# Side-chain swaps in a minibinder against the CapW WYL domain

The target was the WYL domain of the DNA-binding transcriptional repressor CapW from Pseudomonas aeruginosa.

Target sequence: GRRLNADIVGVILRAIRETGFIEVFYQSLTDPEGGERMLSPHALVHDGNRWHVRAYCHKRKAFRDFSLTRIKCCKYVGQDR

Starting binder sequence: MLIIKFKLKKKGSSAEIYGPEAKIIAKDKDNIIVKFGDKEVKLKNQPSKIADAILEILKIASKEGYSLDDLKPVDKNGKESNLLFLHVLQ

Here is the predicted structure of the unmutated complex.
Amino acid sequence: GRRLNADIVGVILRAIRETGFIEVFYQSLTDPEGGERMLSPHALVHDGNRWHVRAYCHKRKAFRDFSLTRIKCCKYVGQDR
Amino acid sequence: MLIIKFKLKKKGSSAEIYGPEAKIIAKDKDNIIVKFGDKEVKLKNQPSKIADAILEILKIASKEGYSLDDLKPVDKNGKESNLLFLHVLQ
């Protein structure tokens, strides 16, 4: 749905604060089955319309923006060192 | 100046019952005010980062029986704004 999830937002903010790793299940229009991503979140970003987490995606080895409403579940994995 | 409005919804209700409007008013990194409804929230420590202020509102809302429905960045006139505003916290 379009509603934000407080638990997911909380995990992401914790990871931003602690320089932590999170594992998310992410679904998009181009990948509706979705998949797991290992992320190092850096910031919450609002583009005028939707919230995103700006995070280093370890699969892609690049920073990417992930829509918060497309994260279906989210787990704090640990701190980066 | 950054203002973030929280839209809170009563937990466990099939009806759309909204709680008090909560908000963060960040004049700068050292001047962050947290409001829950029309009351300023007195924190043990002044939050020095917006992420900490958001986490405090989410904690209070959960204790009061509300869940998060939306977060909206707004300008001083209450209009939605296209802002980039949170950095990695160190």
């Amino acid at each position: 749905g379009r509603r934000l999830n407080a638990d997911i937002v909380g995990v992401i903010l914790r990871a931003i604060r602690e320089t932590g790793f999170i594992e998310v299940f992410y679904q998009s229009l181009t990948d509706p089955e979705g998949g797991e991503r290992m992320l190092s979140p850096h910031a919450l970003v609002h583009d005028g319309n939707r919230w995103h987490v700006r995070a280093y995606c370890h699969k892609r080895k690049a920073f990417r923006d992930f829509s918060l409403t497309r994260i279906k579940c989210c787990k704090y994995v640990g701190q980066d060192r | 100046m950054l203002i973030i409005k929280f839209k809170l919804k009563k937990k466990g209700s099939s009806a759309e019952i909204y709680g008090p409007e909560a908000k963060i008013i960040a004049k700068d990194k050292d001047n962050i005010i947290v409001k829950f409804g029309d009351k300023e929230v007195k924190l043990k420590n002044q939050p020095s980062k917006i992420a900490d202020a958001i986490l405090e509102i989410l904690k209070i809302a959960s204790k009061e029986g509300y869940s998060l429905d939306d977060l909206k960045p707004v300008d001083k006139n209450g209009k939605e704004s296209n802002l980039l505003f949170l950095h990695v916290l160190q």

All structures and effects on binding were computed rather than measured.

## Leucine 86 to valine and valine 88 to proline

In the binder's sixth strand, Leu86 grazed target Leu44, and Val88 grazed target Ile16, His42 and Ala43. Predicted affinity was lower, and the starting design remained the parent. The binder shifted, leaving Val86 lightly against target His42 and Ala43, and Pro88 without a steady partner. Proline lacks a backbone NH and may have disturbed the strand, although neither swap was isolated.

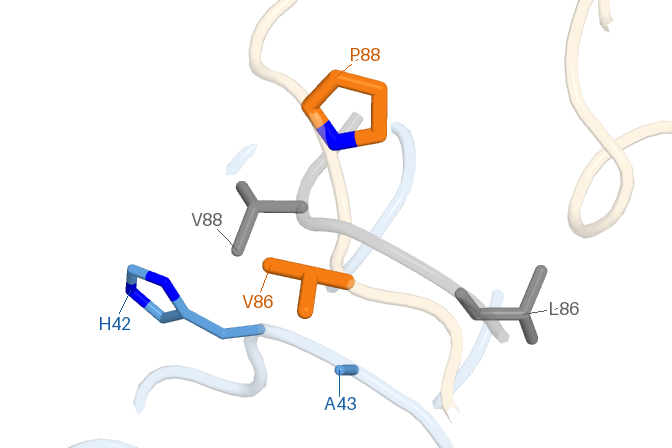
Leucine 86 to valine and valine 88 to proline with target His42 and Ala43, showing old side chains in gray, new ones in orange and target residues in blue. These views use one predicted model apiece and draw its polar contacts as dashes; the text counts only contacts that most of the models share.

## Alanine 15 to lysine, serine 67 to glutamate and leucine 71 to methionine

Binder Ala15, in a loop, and Ser67, in the fifth strand, had no lasting target contacts. Further along that strand, Leu71 packed against target Leu4 and Trp51, and its backbone hydrogen-bonded to Trp51. The swaps were predicted to boost binding greatly, and this candidate became the parent. Glu67 formed a salt bridge with target Arg3, Met71 kept both Trp51 interactions, and Lys15 made no steady contact. Charge pairing and methionine's flexibility may both have helped, but this comparison could not separate them.

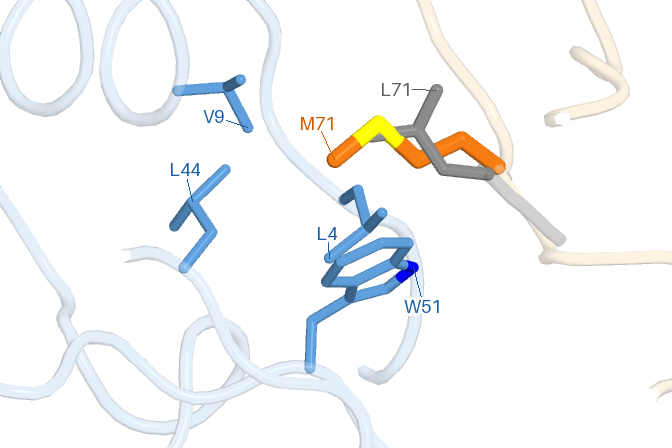
Leucine 71 to methionine with target Leu4, Val9, Leu44 and Trp51.

## Proline 73 to tyrosine

Pro73, in the binder's fifth strand, rested against target His46 and Trp51. The swap was computed to be highly unfavorable and was dropped. No reliable binding pose emerged, so one can only infer that proline's compact, rigid ring suited these aromatic neighbors better.

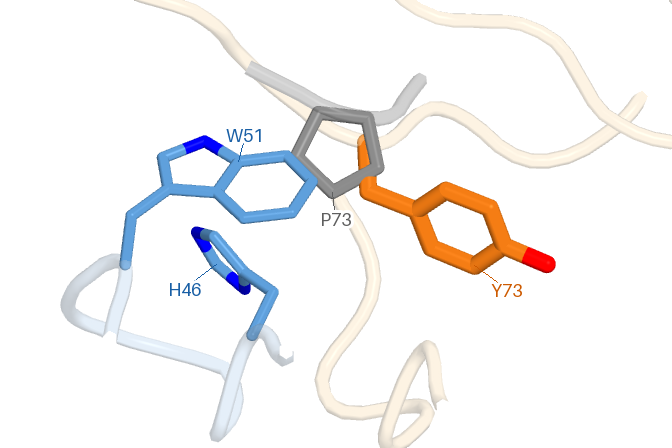
Proline 73 to tyrosine with target His46 and Trp51.

## Leucine 86 to isoleucine

Binder Leu86 packed against target Leu44 and Trp51 and shared a backbone hydrogen bond with Leu44. Predicted affinity was essentially unchanged, and the parent was kept. Ile86 lay against target Val45 instead, and contacts gained elsewhere apparently offset those lost.

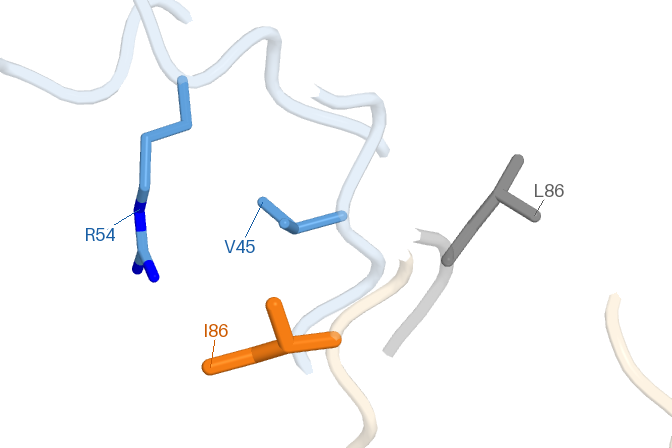
Leucine 86 to isoleucine with target Val45 and Arg54.

## Aspartate 52 to glutamine, leucine 68 to glutamine and histidine 87 to leucine

Asp52, in the binder's helix, formed a salt bridge with target Arg17. In its strands, Leu68 packed against target Leu4 and Ala6, while His87 brushed target Ala43 and Leu44. The swaps were predicted to destabilize the complex severely and were discarded. The candidate could not be placed with confidence. Removing a charge pair and making a hydrophobic contact polar were both plausible causes.

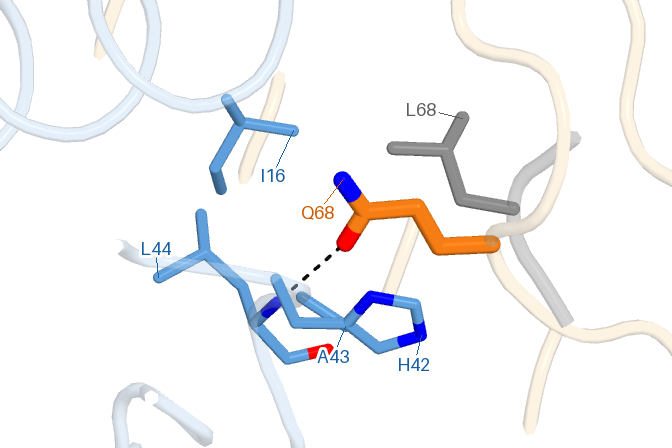
Leucine 68 to glutamine with target Ile16, His42, Ala43 and Leu44.

## Leucine 68 to tryptophan

Leu68 sat in the binder's fifth strand, against target Leu4 and Ala6. Predicted affinity was much lower with tryptophan, so leucine stayed. Trp68 kept both contacts and reached target Val9, but the binder's helix lost packing against target Val9, Gly10 and Leu13. The bulky ring may have crowded the helix away.

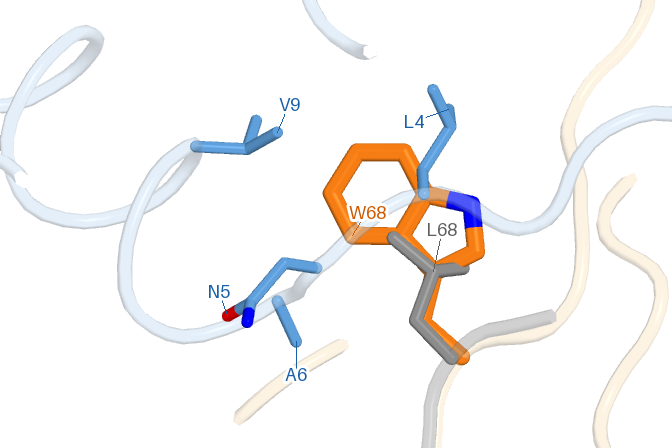
Leucine 68 to tryptophan with target Leu4, Asn5, Ala6 and Val9.

## Leucine 55 to arginine, leucine 68 to tyrosine and leucine 86 to tryptophan

Leu55, in the binder's helix, covered target Gly10 and Leu13. Binder Leu68 met target Leu4 and Ala6, and binder Leu86 met target Leu44 and Trp51. Together the swaps were predicted to diminish binding sharply, and none was retained. With no dependable pose, the cause was uncertain, though a charge on a nonpolar patch or the larger rings could have disrupted packing.

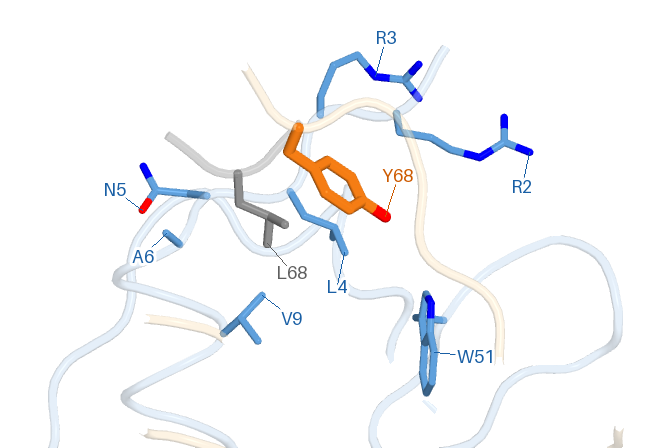
Leucine 68 to tyrosine with target residues including Leu4, Ala6, Val9 and Trp51.

## Serine 62 to lysine

Ser62, in the binder's helix, had no persistent contact with the target. The swap was computed to be slightly favorable and was carried forward. Lys62 had no steady partner either, so the contacts did not explain the small gain.

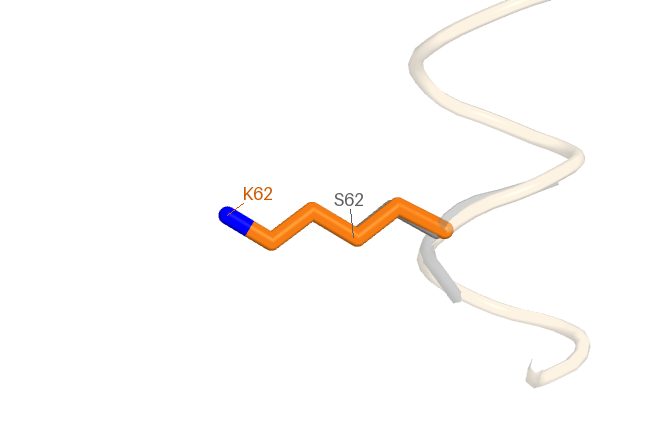
Serine 62 to lysine, with no target residue near enough to draw.

## Phenylalanine 85 to glutamate

Phe85 lay in a binder loop, without steady target contact. The swap was computed to be roughly neutral, and the parent stood. Glu85 made a backbone hydrogen bond with target Gly48, an interaction that did not use its carboxylate and brought no evident net benefit.

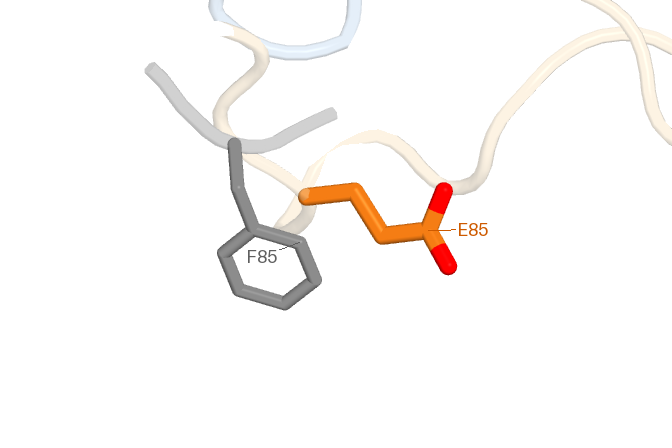
Phenylalanine 85 to glutamate, with no target residue within drawing range.

## Methionine 71 to leucine

In this parent, binder Met71 touched target Leu4 and Trp51, with a hydrogen bond from its backbone to Trp51. Restoring leucine was predicted to destabilize the complex greatly, so methionine stayed. Leu71 had the same partners, leaving the loss unexplained by its contacts, though an unbranched chain may have fitted more closely. The result suggested that Met71 had contributed to the earlier three-swap gain.

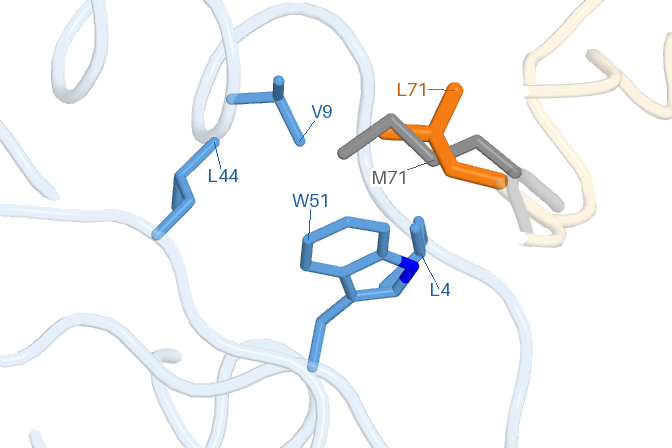
Methionine 71 to leucine with target Leu4, Val9, Leu44 and Trp51.

## Proline 73 to serine

Binder Pro73 packed against the rings of target His46 and Trp51. This candidate's predicted affinity was far lower, and it was set aside. Ser73 found no steady partner, the binder moved, and its Asp69 lost a backbone hydrogen bond with target Leu4. Since both a small and a large replacement fared poorly, proline's shape and backbone constraint probably mattered more than size alone.

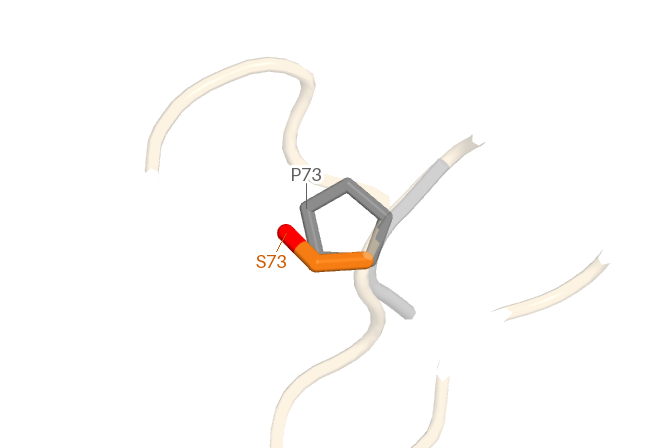
Proline 73 to serine, with no target residue close enough to show.

## Alanine 51 to isoleucine

Ala51, in the binder's helix, only just reached target Leu13. The swap was predicted to stabilize the complex and entered the parent. Ile51 packed against target Leu13 and Ile16, likely filling space over the target's helix that a methyl group had left open.

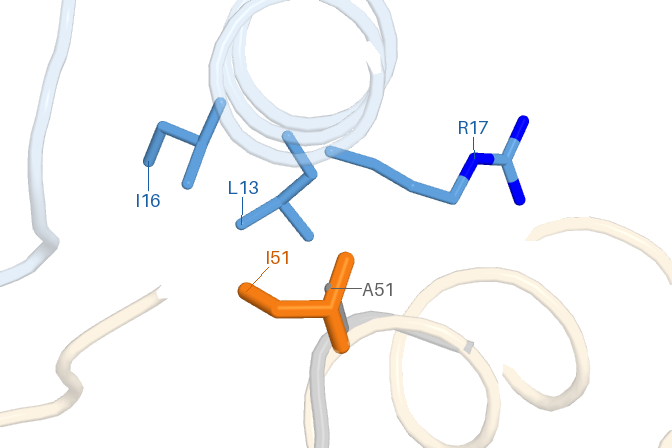
Alanine 51 to isoleucine with target Leu13, Ile16 and Arg17.

## Methionine 71 to leucine and leucine 86 to isoleucine

Binder Met71 engaged target Trp51, while binder Leu86 now only skimmed target Ala43 and Leu44. The pair was computed to be unfavorable and was not kept. Leu71 touched target Leu4 and Trp51, and Ile86 gained Trp51 packing and a backbone hydrogen bond with target Leu44. The earlier single swaps pointed to the loss of methionine as the likelier cause.

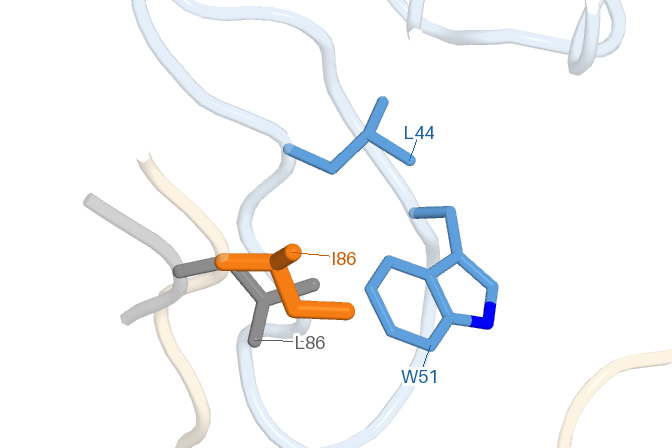
Leucine 86 to isoleucine with target Leu44 and Trp51.

## Valine 88 to serine

Val88, in the binder's sixth strand, made marginal contact with target His42. Predicted affinity hardly moved, and valine was retained. Ser88 lay against target Ile16 and Arg17, and binder Asn82 gained backbone hydrogen bonds with target Asp47 and Gly48. Binder Leu55 lost contact with target Gly10, perhaps offsetting these additions.

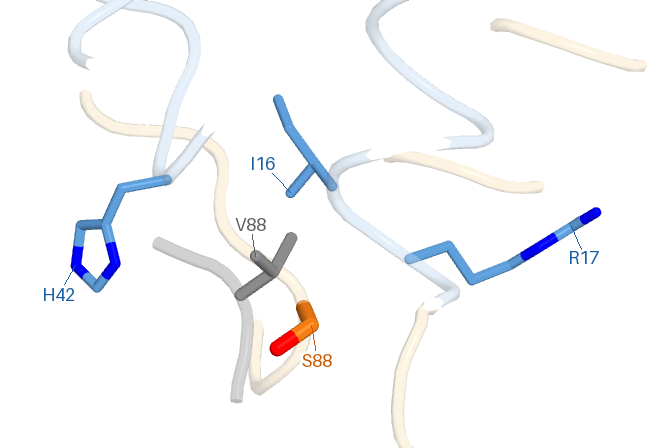
Valine 88 to serine with target Ile16, Arg17 and His42.

## Phenylalanine 85 to glutamate and leucine 86 to valine

Binder Phe85 lightly touched target Leu44 and Val45, and its neighbor Leu86 brushed target Ala43 and Leu44. The swaps were predicted to boost binding, and both were adopted. Binder Glu85 and His87 packed against target Val45. Binder Val86 and Val88 formed backbone hydrogen bonds with target His46 and Leu44, respectively, and Val88 also met target Trp51. This pattern suggested better pairing with the target's strand, consistent with valine's preference for extended backbones. Neither swap was tested alone on this parent, although Glu85 had been neutral on an earlier one.

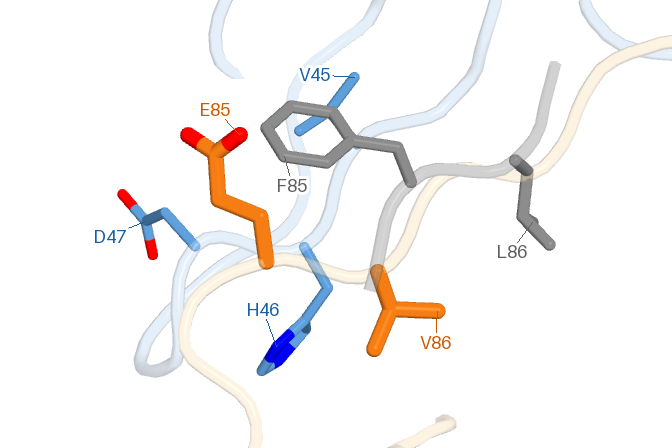
Phenylalanine 85 to glutamate and leucine 86 to valine with target Val45, His46 and Asp47.

## The accumulated swaps

This last candidate was the best overall, carrying Lys15, Ile51, Lys62, Glu67, Met71, Glu85 and Val86. Its interface was modelled with confidence, and its predicted affinity was far higher than the starting design's.

Final binder sequence: MLIIKFKLKKKGSSKEIYGPEAKIIAKDKDNIIVKFGDKEVKLKNQPSKIIDAILEILKIAKKEGYELDDMKPVDKNGKESNLLEVHVLQ

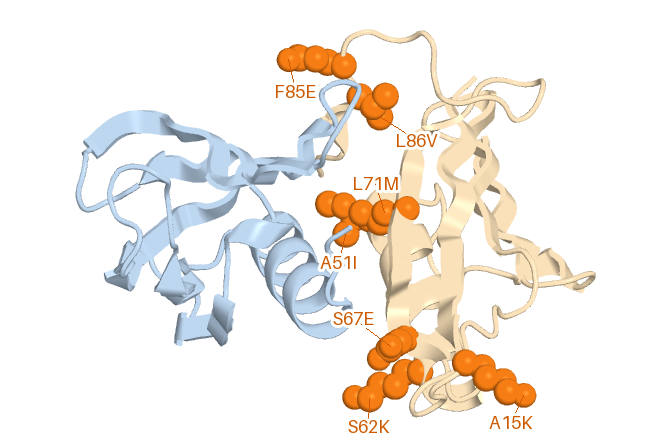
The final complex, with the target in pale blue, the binder in pale orange and side chains changed from the start as orange spheres.

## What the predictions favored

On the binder's helix, the predictions favored aliphatic side chains. Ile51, Ile54, Leu55 and Leu58 together covered target Val9, Gly10, Leu13 and Ile16. Acidic binder residues complemented the target's arginines, with Asp52 at Arg17 and Glu16 and Asp69 at Arg3. The salt bridge from binder Glu67 did not appear in the final model.

In the binder's fifth strand, the preferred residues were leucine at 68 against target Leu4 and Ala6, methionine at 71 against target Trp51, and proline at 73 against target His46 and Trp51. The sixth strand paired through its backbone with target Leu44 and His46, using valines at 86 and 88, though both positions had tolerated another side chain.

The predictions argued against replacing binder Pro73, restoring leucine at 71 or placing tryptophan at 68. Glutamine at 52, arginine at 55 and proline at 88 were also suspect, but were seen only alongside other swaps. Added contacts alone did not reliably raise predicted affinity.